# Designing an antibody Fv against ThiS

The target is thiamine biosynthesis protein ThiS from Streptomycetaceae.

Target sequence: MTSTVPTRRGPQEGPVRVSVNGEPRLVPPGLSLAALVADLTTASCGVAAALNEAVVPRGQWETTVLGDGDRVEVLTAVQGG

Starting heavy and light chains, each numbered sequentially: VH: QVQLVESGPEMRKPGESLKISCKTSGYNSALYYIAWVRQLPGKGLQWMGIIFSNGSYTRYHPSVQGHVTMSTDSSLTTAYLQWSSLKASDTGIYYCARLPLFSTNPFAFDSWGQGTLVTVSS VL: DIQLTQSPDSLAVSLGERATINCKSSQSVYDSFFKRNTLAWYQHKSGQPPKLLFFWASTRASGVSDRFSGSGSGTDFTLTIDNLQAEDVALYYCQHSDPLQWNFGQGTKLEIK

Co-folded model of the target and the binder:
């Protein structure tokens, strides 16, 4: 007996539980890391994000979908004057 | 200061349509949920559904699924509750409430609209 | 689906005395990821929108008098109002939410005796 059906998180399931910088959050299914970061900070540069202790390159934020139990760390660097 | 302002009171006959609104302002975030919570005569508070601010996610309480429609506008500031065919049993007060994405309690409604009285009678 | 049953349905308490309202859930409201009981309390006065009193069962919301306290865990929860004041006359609701549901108890009407 084998299961060949991949387990996916679809946008029609309920909100998922994540932590962001150590704080609990309830995000809608299908929310991207890009959308989360954009809402968390207004900074357009000097922002880094990690998902489950792995740095996510900025070019992948739009395609990185948050799942139940994900841990997100967002860091903002100080901008020079 | 977060504010939710609902559209004014409505009077309708059974079978008529209606769309009421909940406009949000003063948010630090564009990402949040709006819940619709009703109080029918002689009854307590009942959640009707929840919608994410960009409209990408909705969930209805089973008792109203198929009877009402929730939506949001493209500006992400206004949520709507709509009936295509009202019943006399829809008479009641309808609140919108916010469930913020970035708060200390993601499961609590920390801001409420003033309520919209909907009266449906022949 | 989690049902919340409040008791009593109504009560009358003298000014300055203690009011106690209970909320019992049909199953545990403890969330193992957040490590919290996902239960809230609201006050609903006539002519006003509901007001959040407590979340996480016992965490007081901003602007709520220290005469109010929330307690309990798992399936049994209590809202207590000490030194009852006239402005405390209201309907009181417990509420549980998880990703799929946002259910309220049936409400408890509090009056001055």
């Amino acid at each position: 007996m084998t299961s060949t059906v991949p387990t996916r998180r679809g946008p029609q399931e309920g909100p998922v539980r994540v932590s962001v910088n150590g704080e609990p959050r309830l995000v809608p299914p299908g929310l991207s890391l890009a959308a989360l970061v954009a809402d968390l900070t207004t900074a357009s540069c000097g922002v880094a994000a990690a998902l489950n202790e792995a740095v996510v390159p900025r070019g992948q934020w739009e395609t990185t979908v948050l799942g139940d139990g994900d841990r997100v760390e967002v860091l903002t660097a100080v901008q020079g004057g | 200061q977060v504010q939710l302002v609902e559209s004014g009171p409505e009077m309708r006959k059974p079978g008529e349509s209606l769309k009421i609104s909940c406009k949000t302002s003063g948010y630090n975030s564009a990402l949040y949920y709006i819940a619709w919570v009703r109080q029918l005569p002689g009854k307590g508070l009942q959640w009707m559904g929840i919608i994410f601010s960009n409209g990408s996610y909705t969930r209805y309480h089973p008792s109203v699924q198929g009877h009402v429609t929730m939506s949001t506008d493209s500006s992400l500031t206004t949520a709507y509750l709509q009936w295509s065919s009202l019943k006399a049993s829809d008479t009641g007060i309808y609140y919108c409430a916010r469930l913020p994405l970035f708060s200390t309690n993601p499961f609590a409604f920390d801001s409420w609209g003033q309520g919209t009285l909907v009266t449906v009678s022949s | 689906d989690i049902q919340l049953t409040q008791s009593p349905d109504s009560l009358a308490v003298s000014l300055g005395e203690r009011a106690t309202i209970n909320c019992k859930s049909s199953q545990s409201v403890y969330d193992s990821f957040f490590k919290r009981n996902t239960l809230a309390w609201y006050q609903h006065k006539s002519g006003q929108p509901p007001k959040l009193l407590f979340f996480w069962a016992s965490t007081r919301a901003s602007g709520v008098s220290d005469r109010f306290s929330g307690s309990g865990s798992g399936t049994d929860f209590t809202l207590t109002i000490d030194n009852l004041q006239a402005e405390d006359v209201a309907l009181y609701y417990c509420q549980h939410s998880d990703p799929l549901q946002w259910n309220f108890g049936q409400g408890t009407k509090l009056e001055i005796k």

All structures and binding effects described here are computed predictions, not measurements.

## Step 1

What do heavy L99E and light F33Y do to the starting design?

Prediction: The rank is about the same, and the starting design remains the parent. Light Y33 keeps the phenylalanine's contacts with target R17, V18 and G69, and adds hydrogen bonds to the backbone of target S19 and D70. Heavy position 99 loses a faint contact with target L26. The new bonds may be worth little, or the glutamate may offset them.

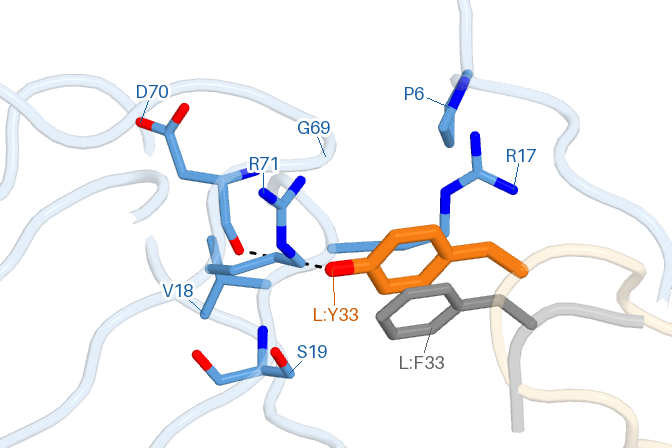
Light F33Y near target R17, V18, S19, G69 and D70, with the old side chain gray, the new one orange and target residues blue. The close-ups each come from a single predicted structure, whose polar contacts are dashed; a bond that most other predictions lack is treated as absent in the text.

## Step 2

How does light P99A, in CDR-L3, fare alone?

Prediction: It is predicted to stabilize the complex and is carried forward. The proline rests on target P15 and R17, whereas alanine meets target L26. Hydrogen bonds appear from the light D98 backbone to target R17 and from heavy Y57 to the target E13 backbone. Removing the rigid ring may let the loop settle differently.

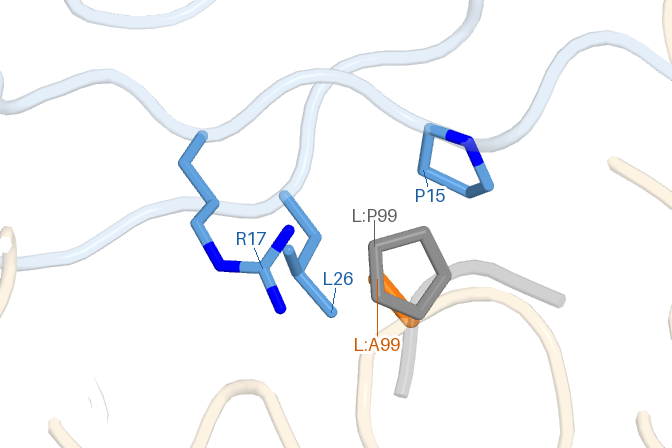
Light P99A with target P15, R17 and L26.

## Step 3

What follows from heavy F52Y with light D98W?

Prediction: The pair ranks far worse, so the parent stays. Either ring at heavy 52 lies against target P28, but light W98 loses the backbone hydrogen bond to target R17 and finds no lasting partner. Heavy Y33 and light A99 also lose contacts with target L26. Added bulk may shift the interface, though neither edit can be singled out.

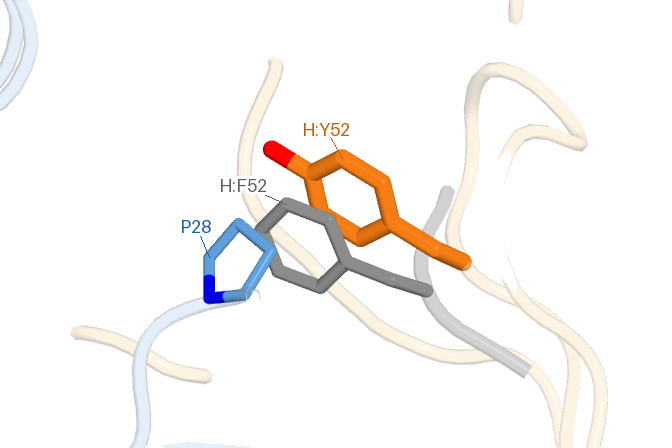
Heavy F52Y beside target P28.

## Step 4

What if light F33I is combined with light W56Y?

Prediction: This is expected to be a weaker binder and is dropped. Light I33 still meets target R17 and G69 but trades target V18 for D68. Light Y56 only grazes target P24, which the tryptophan covers. Both edits reduce aromatic surface, which may matter along this side of the site.

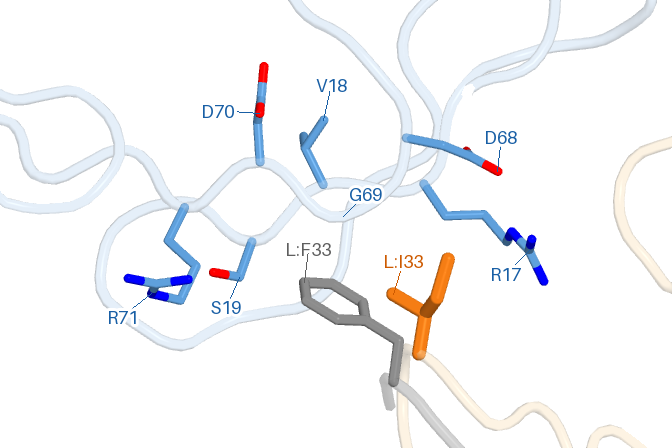
Light F33I among target R17, V18, D68 and G69.

## Step 5

How does the parent respond to heavy Y33F and heavy T104P?

Prediction: Together they are predicted to boost binding, and both enter the parent. Heavy F33 gives up the tyrosine's hydrogen bond to the target L26 backbone, but now lies against target L26 and V27 as well as P15 and P28. That nonpolar patch plausibly suits a ring without a hydroxyl. Heavy P104 loses a marginal contact with target E23, so any benefit from it may come from shaping CDR-H3.

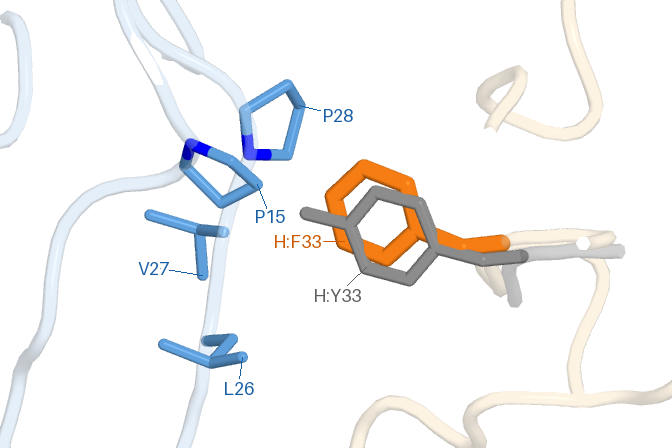
Heavy Y33F with target P15, L26, V27 and P28.

## Step 6

What happens with heavy S29F and heavy F33Y?

Prediction: They are predicted to destabilize the complex severely, and neither is kept. Heavy F29 cannot replace the serine's hydrogen bond to target D39, and the heavy A30 backbone loses its bond there too. Heavy Y33 bonds to the target V27 backbone but covers less of the nonpolar patch. Either loss could contribute.

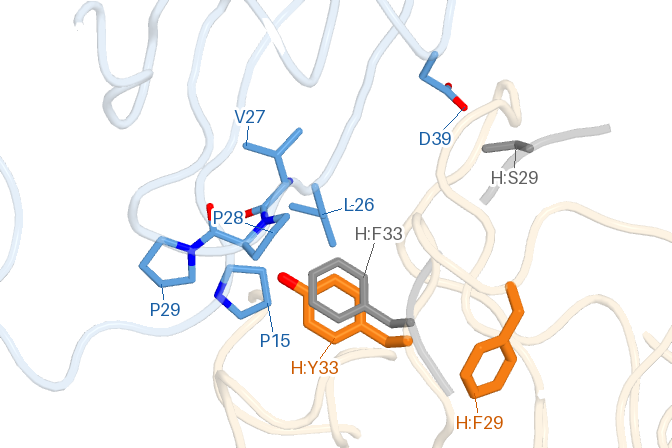
Heavy F33Y and S29F with target P15, L26, V27, P28 and D39.

## Step 7

Where do heavy A30I and light D31T leave the design?

Prediction: It ranks worse than the parent, which is retained. Heavy I30 loses the backbone hydrogen bond to target D39, and neutral light T31 cannot form the aspartate's salt bridge with target R17. Polar anchors weaken in separate parts of the site, and their costs cannot be separated.

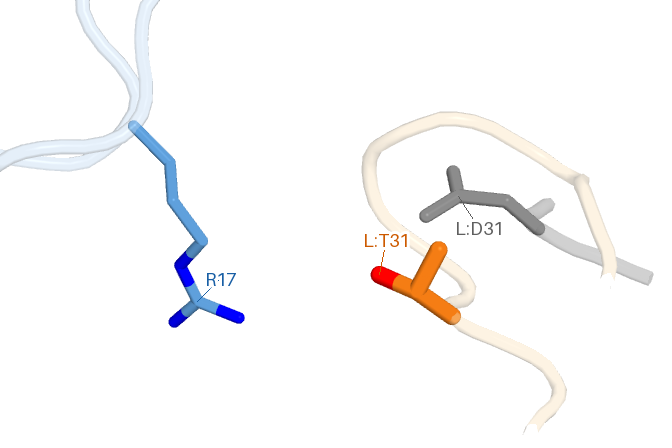
Light D31T beside target R17.

## Step 8

What comes of pairing heavy Y57K with light F33Y?

Prediction: The design ranks far worse and is discarded. It has no reliably modelled binding position, so its contacts cannot be read. In the parent, heavy Y57 spans target G14, P15, P28 and P29 and bonds to the target E13 backbone. Because light F33Y appears tolerated in step 1, replacing that broad ring with a flexible, charged lysine is the likelier cause.

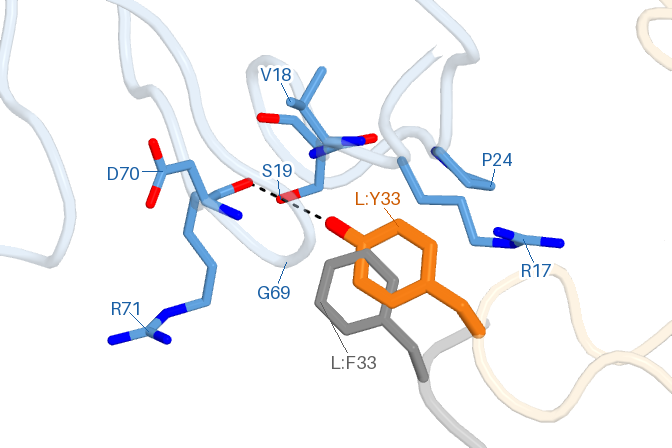
Light F33Y with target R17, V18, S19, G69 and D70.

## Step 9

Do heavy T58I and heavy F102Y change the picture?

Prediction: Expected binding is essentially unchanged, and the parent stands. Heavy 58 makes no lasting contact with the target in either form. Heavy Y102 gains a hydrogen bond to target D39 while losing the phenylalanine's nonpolar contacts with target V20 and L36, perhaps an even trade.

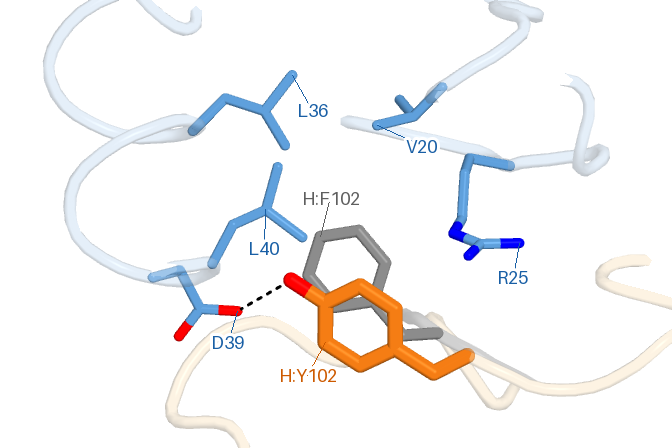
Heavy F102Y among target V20, R25, L36, D39 and L40.

## Step 10

What is the effect of heavy F33S with heavy P106F?

Prediction: A much weaker binder is expected, so both are left behind. Serine at heavy 33 leaves the target patch of P15, L26, V27 and P28, and heavy S29 and A30 lose their bonds to target D39. Heavy F106 reaches the same target residues as proline, P24 through L26. Losing the ring at heavy 33 is a plausible cause, though bulk at heavy 106 may contribute.

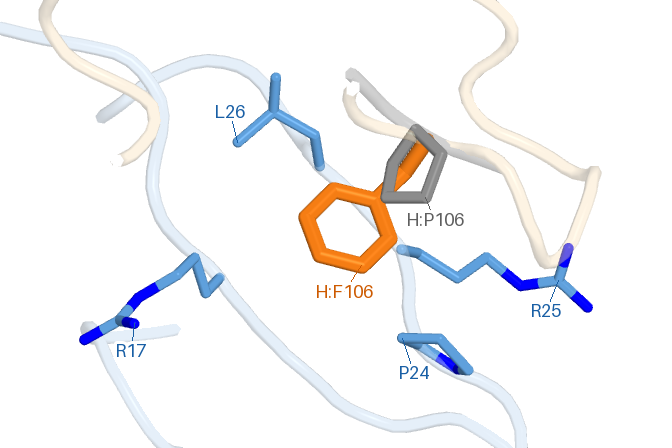
Heavy P106F with target R17, P24, R25 and L26.

## Step 11

How do heavy L31F and heavy F107P play out?

Prediction: They rank far worse and are not adopted. No dependable arrangement of the complex emerges. In the parent, heavy L31 touches target D39, and heavy F107 lies against target R17 and L26. Proline removes that aromatic ring and restricts the backbone, which could distort CDR-H3, but there are no new contacts to confirm this.

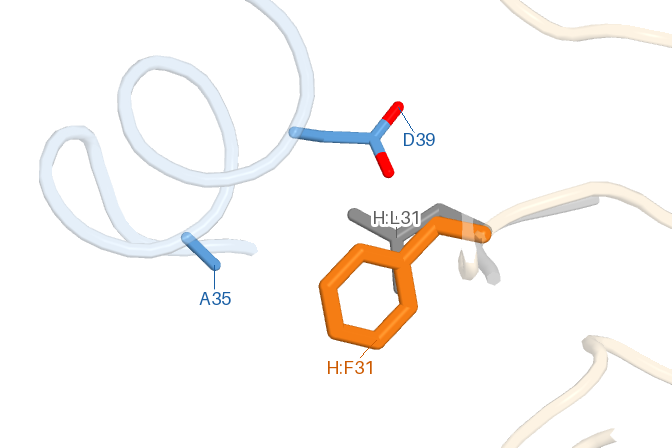
Heavy L31F near target A35 and D39.

## Step 12

What about heavy S29N together with heavy P106L?

Prediction: The pair is predicted to diminish binding, leaving the parent in place. Heavy N29 keeps a hydrogen bond to target D39 and also bonds to its backbone, while heavy L106 still covers target P24 through L26. Light A99 loses touch with target L26, but the contacts otherwise do little to explain the decline.

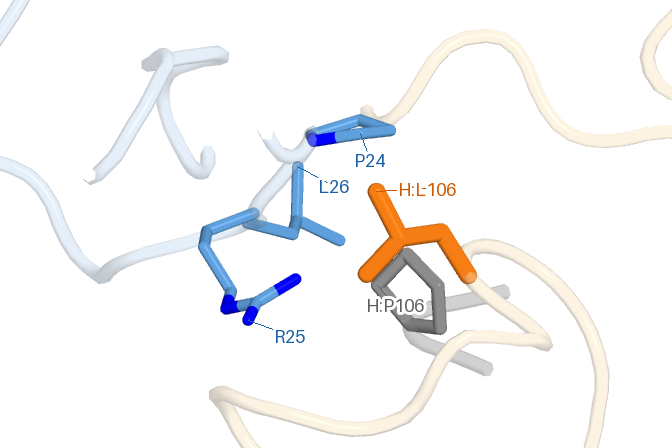
Heavy P106L with target P24, R25 and L26.

## Step 13

What results from heavy F102I and light A99R?

Prediction: A stronger binder is expected, and it becomes the parent. Light R99 keeps the alanine's contact with target L26, extends along target P15 and R17, bonds to the P15 backbone and forms a salt bridge with target D68. These gains apparently outweigh the nearby positive charge of target R17. Heavy I102 only brushes target R25, giving up the phenylalanine's contacts with target V20, L36, D39 and L40.

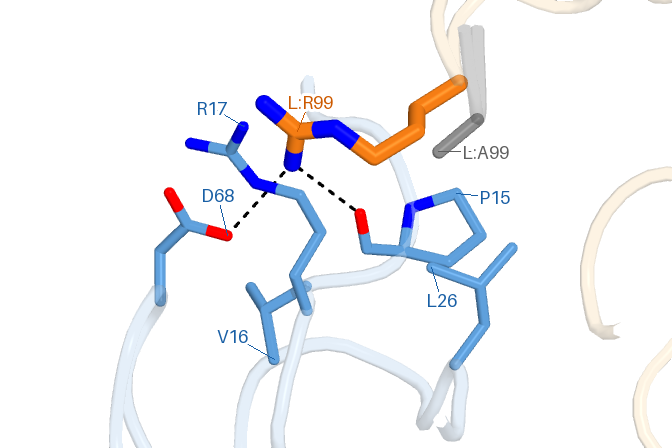
Light A99R among target P15, R17, L26 and D68.

## Step 14

What does light R99A do on its own?

Prediction: It is predicted to destabilize the complex, so arginine stays. Alanine retains only the contact with target L26, losing the bond to target P15 and the salt bridge with target D68. This single edit shows that the arginine itself contributes to the parent's rank.

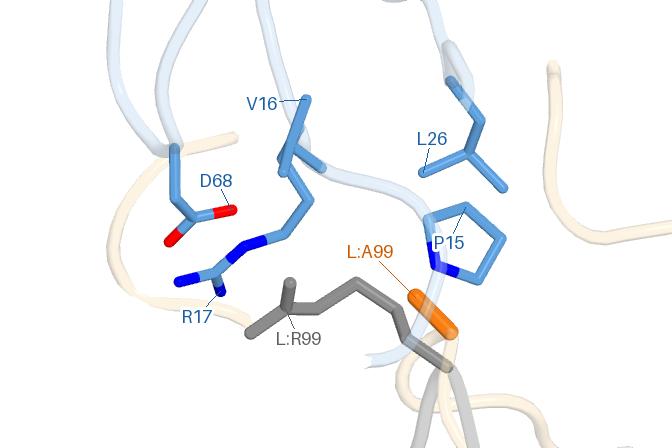
Light R99A among target P15, R17, L26 and D68.

## Step 15

How do heavy L31F and light R99P compare with the parent?

Prediction: They rank worse and are set aside. Light P99 touches target G14, P15 and R17 but offers neither the arginine's hydrogen bond nor its charge. Heavy F31 adds contact with target A35 while losing the leucine's backbone bond to target D39. The new nonpolar contacts seem not to repay the polar ones lost.

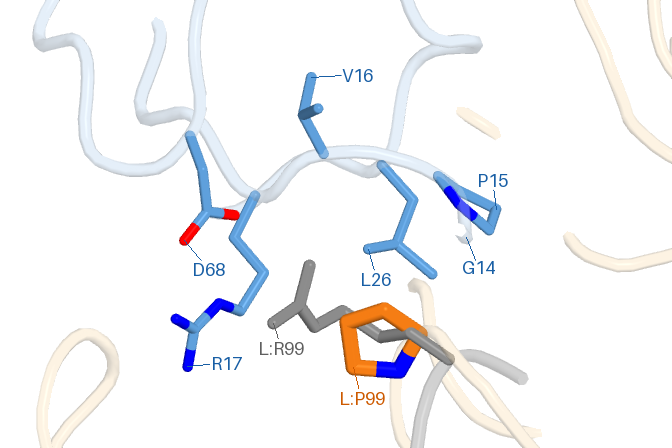
Light R99P with target G14, P15, R17 and D68.

## Step 16

What difference does heavy I102L make?

Prediction: It is predicted to diminish binding sharply, and isoleucine is kept. Leucine actually touches more of the target, reaching R25, L36, D39 and L40. However, hydrogen bonds vanish between the heavy L101 backbone and target R25 and between heavy Y57 and target E13, and light W56 leaves target P24. Accommodating the differently branched side chain may pull the binder away from more valuable contacts.

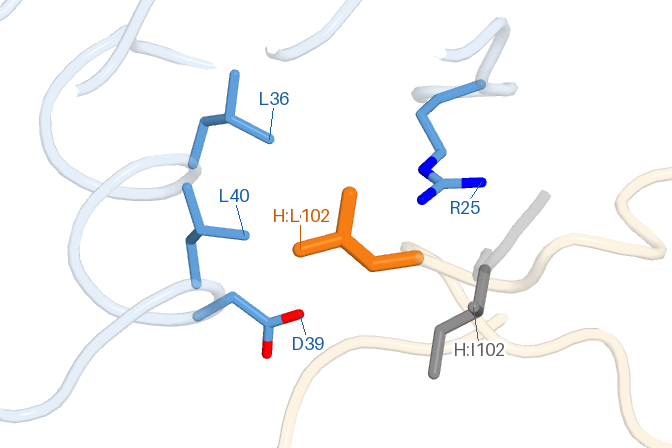
Heavy I102L with target R25, L36, D39 and L40.

## Step 17

What happens when heavy F33Y accompanies light F34H?

Prediction: This ranks far worse, and the parent is unchanged. Heavy Y33 bonds to the target L26 backbone, but its ring now rests only on target P15. Light H34 keeps target P24 but loses the phenylalanine's contact with target R17. The result fits a preference for phenylalanine at heavy 33, although the histidine may share the cost.

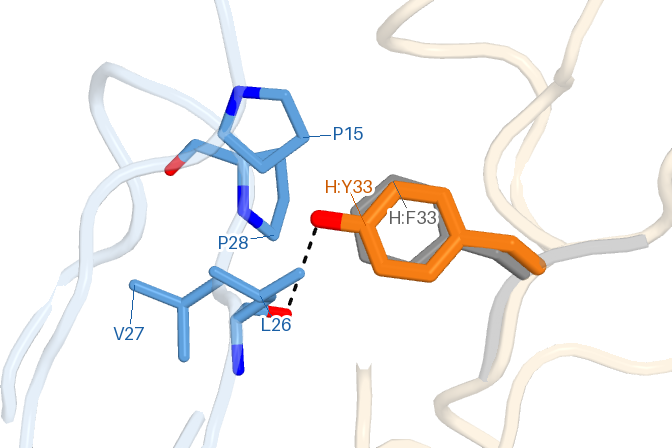
Heavy F33Y with target P15, L26, V27 and P28.

## What this target wants from a binder

The best design comes from step 13 and carries heavy Y33F, F102I and T104P with light P99R. It ranks far better than the start, and its interface is predicted with moderate confidence.

Final sequences: VH: QVQLVESGPEMRKPGESLKISCKTSGYNSALYFIAWVRQLPGKGLQWMGIIFSNGSYTRYHPSVQGHVTMSTDSSLTTAYLQWSSLKASDTGIYYCARLPLISPNPFAFDSWGQGTLVTVSS VL: DIQLTQSPDSLAVSLGERATINCKSSQSVYDSFFKRNTLAWYQHKSGQPPKLLFFWASTRASGVSDRFSGSGSGTDFTLTIDNLQAEDVALYYCQHSDRLQWNFGQGTKLEIK

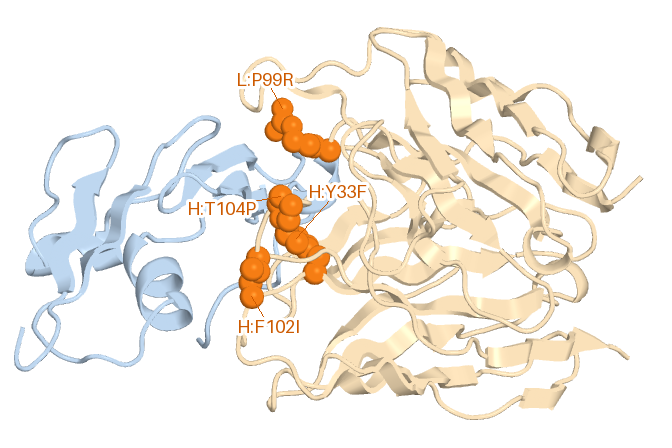
The final complex, with the target pale blue, the binder pale orange and side chains that differ from the start as orange spheres.

The predictions favor aromatic rings over the target's proline-rich surface: phenylalanine at heavy 33 against target P15 and L26 through P28, and tyrosine at heavy 57 alongside. They also favor keeping heavy P106 and F107 and light F33, F34 and W56 around target R17 and the strand from P24 to L26. Most of this evidence comes from paired edits.

The best-supported polar choice is arginine at light 99, reaching target D68 and the P15 backbone. Favored designs also keep acidic light D31 opposite target R17, and small heavy S29 and A30 hydrogen-bonded to target D39.

The predictions argue against tyrosine or serine at heavy 33, lysine at heavy 57, proline at heavy 107, and leucine in place of isoleucine at heavy 102. That leucine shows how touching more of the target can still lower predicted binding when established contacts are lost elsewhere.